Reshaping a minibinder against a DUF309 protein

A tryptophan on a helix, flanked in the site by histidines and small hydrophobic residues, marks this patch of a DUF309 domain-containing protein from Pirellulaceae. The binder was a helical miniprotein of 63 residues. All structures and binding changes here were computed, reflecting how each modelled interface was rated, and none was measured.

Target sequence: MAEDTARYEPALPFPPYAYVPGLFSRPEAAFEGNTPEQSFRYGVDLFNHGFYWEAHEAWESAWIAHGRAGEQADLLKGLIHLAACGVKARQRSLHGIEAHAGKAIVLFENVGEDLGMTSLRSLTEQVKKVRETPSRYLRELQENVVIVFDFRIELSRG

Starting binder: SAARRRRLRREFRREQRRENRKLGLIDEGDEDGDDDDADVLRDPNFNPELFEYWLDKVDRAAQ

Structure prediction before any mutation:
Amino acid sequence: MAEDTARYEPALPFPPYAYVPGLFSRPEAAFEGNTPEQSFRYGVDLFNHGFYWEAHEAWESAWIAHGRAGEQADLLKGLIHLAACGVKARQRSLHGIEAHAGKAIVLFENVGEDLGMTSLRSLTEQVKKVRETPSRYLRELQENVVIVFDFRIELSRG
Amino acid sequence: SAARRRRLRREFRREQRRENRKLGLIDEGDEDGDDDDADVLRDPNFNPELFEYWLDKVDRAAQ
């Protein structure tokens, strides 16, 4: 079981709930701007703790800051789709899981370096398992925070 | 009623399509046509299980 020491941006608090369209009312607050590096690392913390909608927002902010182009942008776009897999799993949408996992894999495979990840290749192999058997990742419809994936995103220590 | 249920199903589908667009799943012009019941039933992005969960919450809030 992961502890708080696994956070990369421990000063950035998690939101009070993990938004999932259809399970909650629409959230009121938008993601606040941070540096692209902070947004990337905060998105990893959010993803690893089951805040998938919020992870996609953080990574989208970083993706925009990178001009939506280049290997870092491709990595971020793939991560956005992976976060979307989490949202779709929370919604019990097999099609959504499969479609987003497929898009994430394509983007990750276009990236030639790990770009701060311990192993992008290892992450890609995990996402391939998600695409192959999406039913394993469905969760009961509920409002509690739920960690969908049996893997974590690991960043290099630097 | 059945009419209310059909209306709420259309509203739910429109909202889910907006949220899916924010996630990057739906392209312009790649998705289904209008919002009638036949198009909803053929839509692979429509989740009837989620709709029933959402509808139950809407009905409870209306009590």

At the start, the binder's first helix lay against the target's Trp53, with binder Leu23 packed among target Trp53, His56, Ala84 and Val87. Its third helix met the target's loops. Each variant was built on, and compared with, the best design so far, called the working design.

In silico, the affinity of the K22W and N45I variant fell far below the starting design's. Binder Lys22 had packed on the target's Trp53 and made a backbone hydrogen bond to His56, while binder Asn45 had hydrogen-bonded to target His95. The variant could not be placed reliably, so neither substitution could be singled out.

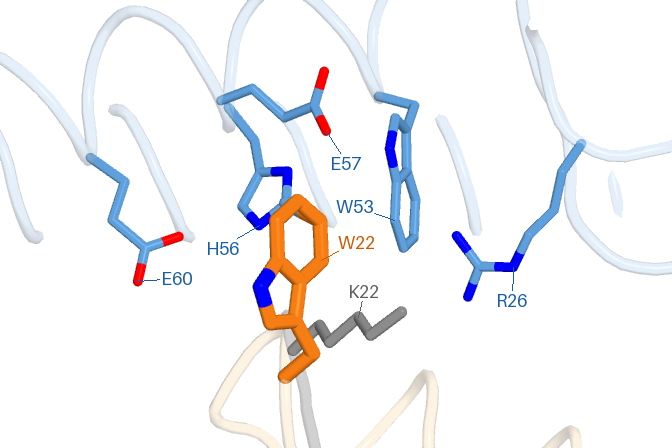
K22W beside target Trp53, His56 and Glu60, with the old side chain gray, the new one orange and target residues blue. Dashes in these pictures mark polar contacts in a single prediction; the text goes by what most predictions agree on, which may be fewer bonds.

The F46Y variant was predicted to be no different in binding. Neither ring held a steady target contact from this loop position. A hydrogen bond appeared between binder Glu19 and target Tyr19, but the starting design stayed in place.

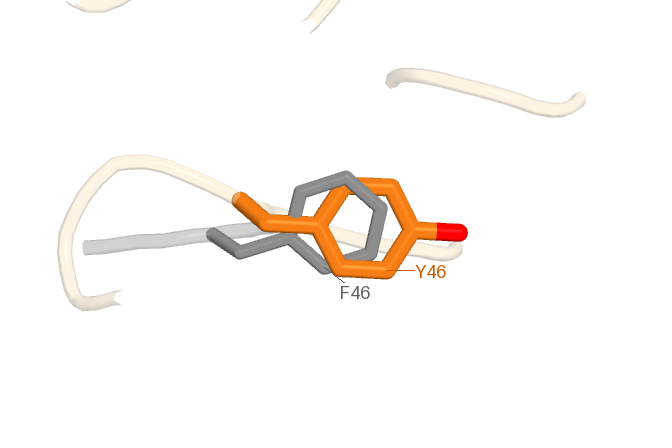
F46Y, with no target residue near enough to draw.

With E49I and L50K, modelled binding deteriorated sharply. Binder Glu49 had formed a salt bridge with target Arg92, and binder Leu50 had packed on the target's Gly22, Leu23 and Gln91. No dependable pose emerged. Removing a charge pair and putting a charge in a packed position were both plausible causes.

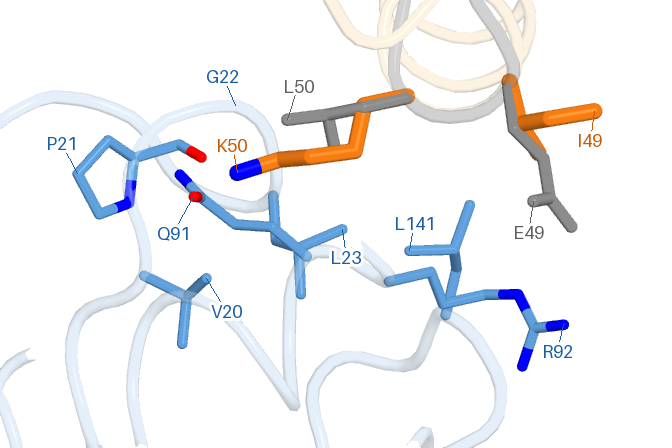
L50K and E49I laid onto the earlier pose, near target Gly22, Leu23, Gln91 and Arg92.

E19A was predicted to bind more strongly and became the working design. Alanine packed on the target's Pro21 and Trp53 just as glutamate had, although binder Glu49 stopped packing on target Arg92. A small, helix-favoring side chain probably suited these nonpolar rings better than a carboxylate.

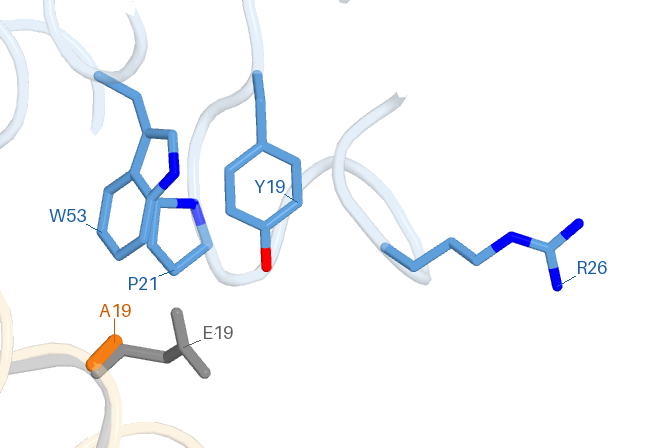
E19A near target Tyr19, Pro21 and Trp53.

The computed affinity of V40I was on par with the working design's, and it was not kept. Neither side chain reached the target steadily from the second helix. Elsewhere, binder Asn45 gained a hydrogen bond to target His95, and binder Asn47 lost one to the backbone of target Arg92.

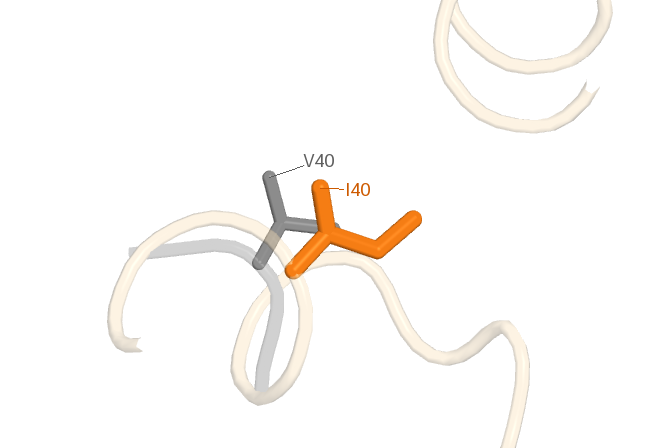
V40I, with no target residue close enough to show.

The Q16Y variant was a far weaker binder in the prediction. Binder Gln16 had hydrogen-bonded to target Gln91, whereas tyrosine bonded to target Lys88. New contacts from the binder's loop to the target's Arg92 and Ser93 did not compensate. The ring may have been too bulky to preserve the link to Gln91.

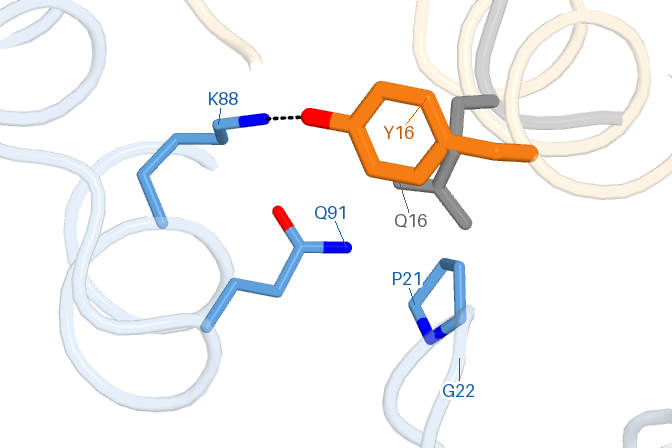
Q16Y among target Pro21, Gly22, Lys88 and Gln91.

With N20D, predicted binding improved, and the substitution was carried forward. The binder's hydrogen bond to target Lys88 became a salt bridge, as aspartate added a complementary charge with almost no change in shape. That probably explained the gain, though other contacts shifted: binder Glu49 packed on target Arg92 again, and binder Lys22 lost its bond to target His56.

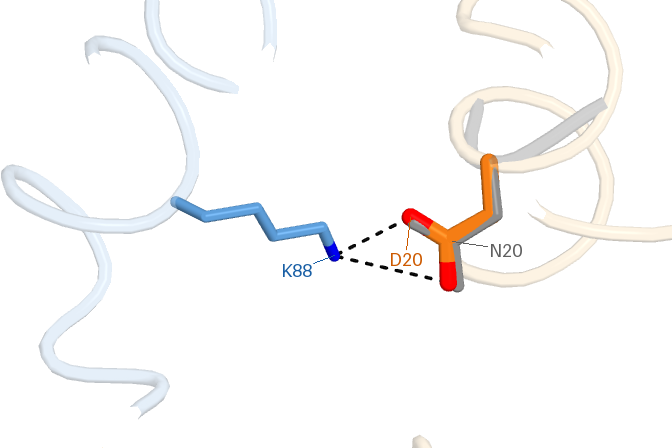
N20D beside target Lys88.

N47Y was expected to bind more weakly than the working design. Binder Asn47 had hydrogen-bonded to the backbone of target Gln91; tyrosine instead bonded to target Lys88 and packed on Ser93. The binder also lost its hydrogen bond to target His95 and its packing on Arg92. A short amide seemed a better fit for this backbone.

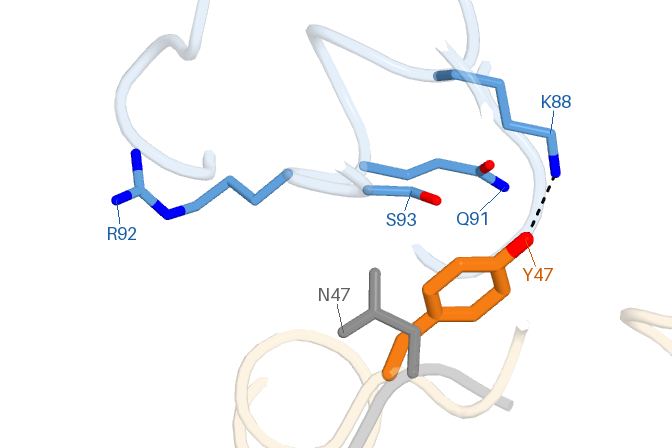
N47Y near target Lys88, Gln91, Arg92 and Ser93.

In silico, affinity declined steeply for A19Q, D20T, E49N and L50I together. They removed the acids paired with the target's Lys88 and Arg92 and altered the packing against target Trp53 and Leu23. With no credible pose, the loss could not be divided among them.

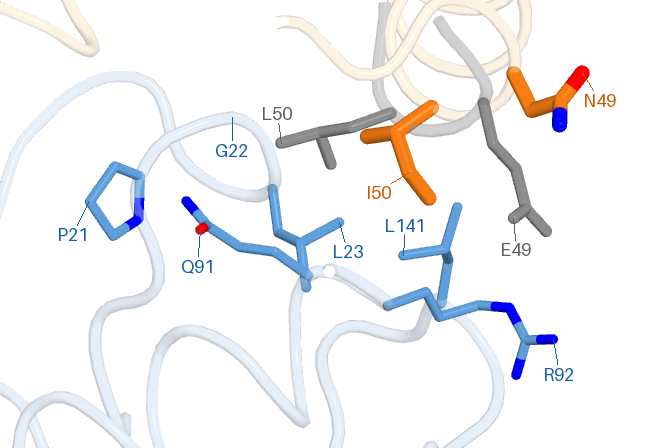
L50I and E49N superimposed on the earlier pose, near target Leu23, Gln91 and Arg92.

The variant with R13F, E28P, D35L and F46Y was a stronger predicted binder, and all four substitutions entered the working design. None of these positions touched the target steadily before or after, so contacts did not explain the result. F46Y alone had made no difference earlier. An effect on the binder's own fold was possible.

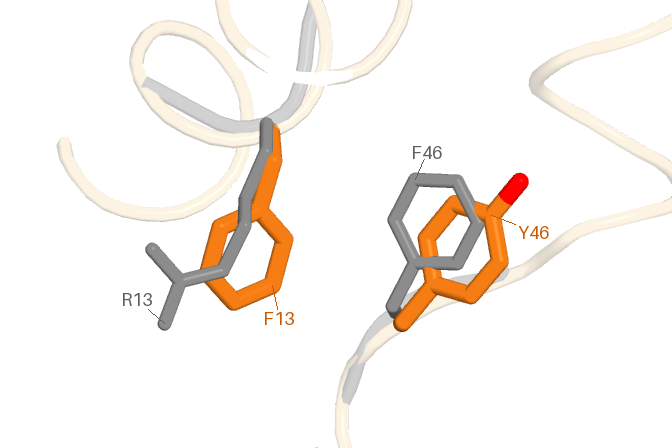
R13F and F46Y, with no target residue within drawing range.

With D37E, computed binding held steady, and the working design kept aspartate. The substitution lengthened an acidic side chain on the second helix, where neither version had a lasting target contact.

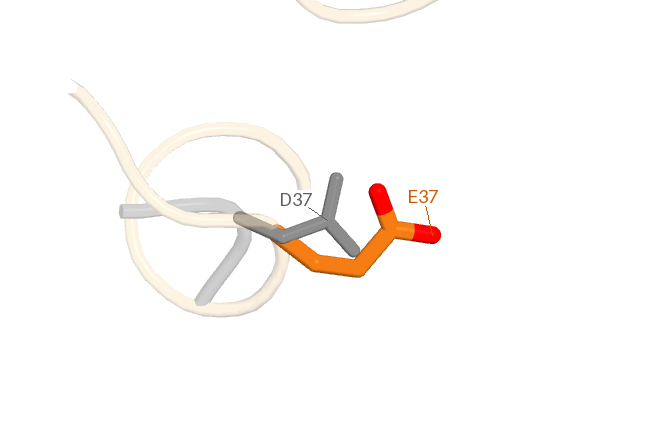
D37E, with no target residue nearby to draw.

G24H with P44V was predicted to bind more strongly, and both were retained. Binder Gly24 had offered only a backbone hydrogen bond to target Lys103. Histidine kept it, hydrogen-bonded to the target's Glu60 and packed on Trp63 and Lys77, as suits a ring that is both flat and polar. Binder Val44 packed on target His95, which proline had by then only grazed. Either substitution could have supplied the gain.

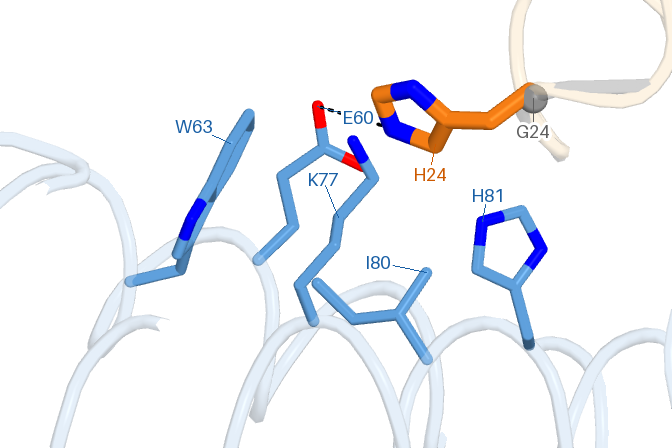
G24H among target Glu60, Trp63, Lys77, Ile80 and His81.

The modelled affinity of the Q16A, H24L, L25S and L50G variant dropped far below the working design's, and its pose changed. Binder Ala16 still packed on target Pro21 but lacked the bond to Gln91. Binder positions 24 and 25 lost their steady contacts, including the packing of Leu25 on target His100, and Gly50 only brushed the target's Gly22 and Leu23. Several anchors had gone at once.

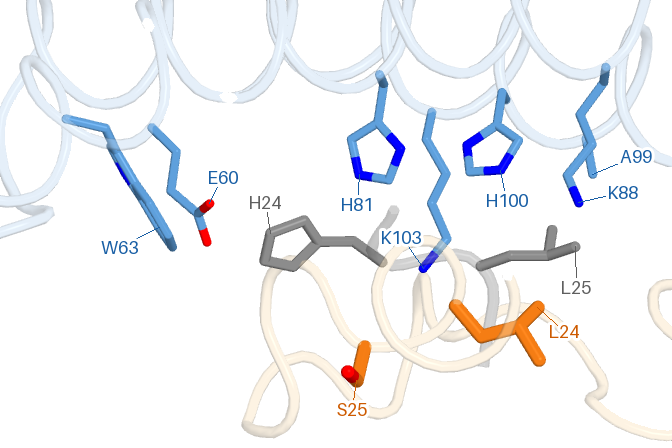
H24L and L25S near target Glu60, Trp63, His100 and Lys103.

The K22L, L25K, E49R and L50P variant was a much weaker binder by prediction, with no trustworthy pose. The original side chains had packed on the target's Trp53, His100, Arg92 and Leu23, respectively. Binder Arg49 could have repelled target Arg92, and Pro50 could have disrupted the third helix, but neither was tested alone.

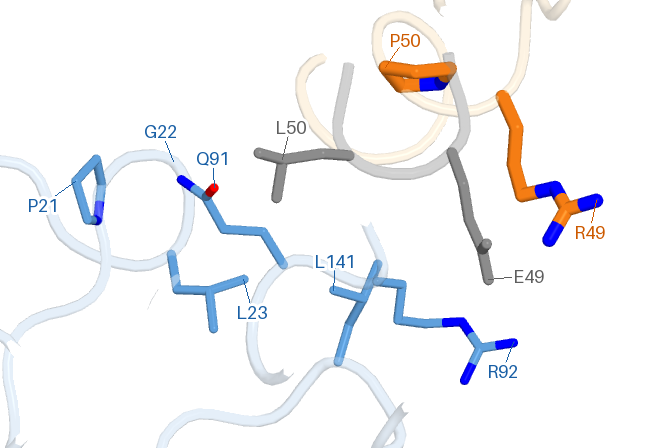
L50P and E49R placed on the earlier pose, near target Gly22, Leu23, Arg92 and Leu141.

With Q16E, predicted binding was essentially unchanged, so glutamine stayed. Glutamate preserved the packing on target Pro21 and the hydrogen bond to Gln91, and added a bond to the backbone of Gly22. Set beside tyrosine, this suggested that shape and reach mattered more here than charge.

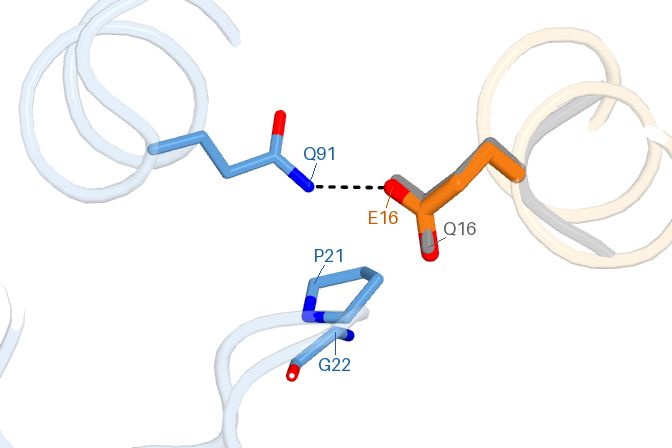
Q16E beside target Pro21, Gly22 and Gln91.

L25M with L50R was computed to bind far more weakly. Binder Met25 lost leucine's contacts with the target's His100 and Lys103. Binder Arg50 packed on target Gln91 and bonded to its backbone but left Gly22 and Leu23, while binder Lys57 lost its bond to that target leucine's backbone. The new polar contacts apparently could not replace the leucines' packing.

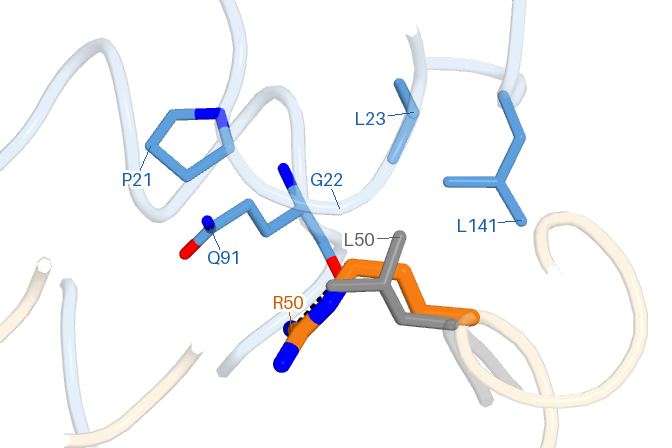
L50R near target Gly22, Leu23, Gln91 and Leu141.

In silico, A19F, D20K, L23N and Y53F together lowered affinity greatly and left the pose unresolved. Binder Lys20 put a positive charge where aspartate had paired with target Lys88, and Asn23 made a hydrophobic anchor polar. Phenylalanine added bulk beside target Trp53 and removed the hydroxyl from binder Tyr53, which had packed on the target's Leu23 and Leu141. Their separate effects remained unknown.

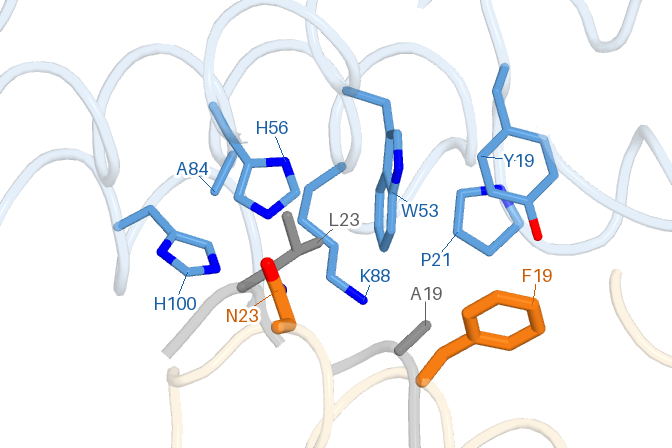
L23N and A19F overlaid on the earlier pose, near target Pro21, Trp53, His56 and Ala84.

The N47I and E49H variant was a far weaker binder in the model. Binder Ile47 packed on target Ser93 but lacked the hydrogen bond to the Gln91 backbone. Binder His49 lost the salt bridge to target Arg92 and scarcely reached Leu141. Binder His24 also lost its bond to target Lys103, and Val44 its packing on His95, suggesting that the disturbance had spread.

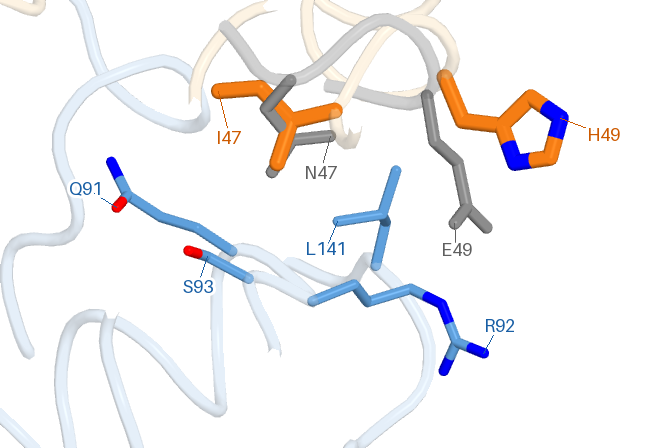
N47I and E49H near target Gln91, Arg92, Ser93 and Leu141.

The best design overall carried R13F, E19A, N20D, G24H, E28P, D35L, P44V and F46Y. It was predicted to bind far better than the start, with a confidently modelled interface.

Final binder: SAARRRRLRREFFREQRRADRKLHLIDPGDEDGDLDDADVLRDVNYNPELFEYWLDKVDRAAQ

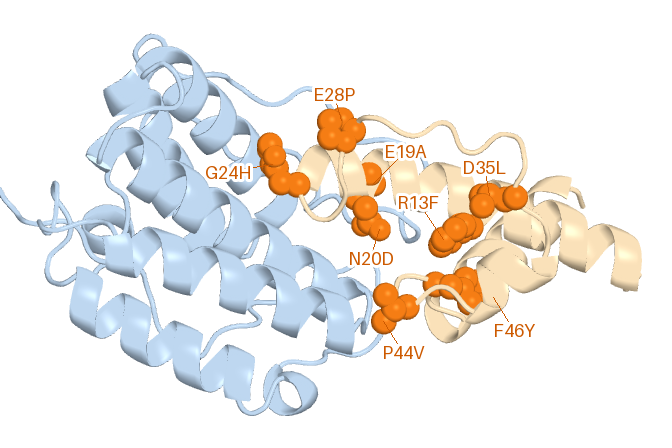
The final complex, with the target pale blue, the binder pale orange and side chains that differ from the start as orange spheres.

For this target, the predictions favored small alanine at binder position 19 against target Pro21 and Trp53, and aspartate at 20 opposite Lys88. Position 16 accepted glutamine or glutamate toward target Gln91, and 47 favored asparagine toward that residue's backbone. Histidine at 24, facing target Glu60 and Trp63, and valine at 44, on His95, were favored as a pair.

The best model also retained binder Leu23 against target Trp53 and Val87, Leu25 on His100, Leu50 on the Gly22 loop, and Glu49 paired with Arg92. Every variant that replaced any of these fared far worse, though always with several substitutions at once. Binder Lys22, Tyr53, Trp54 and Lys57 completed the interface. The predictions argued against tyrosine at 16 or 47 and, less directly, against removing the acids that faced the target's Lys88 and Arg92 or making the packed leucines polar.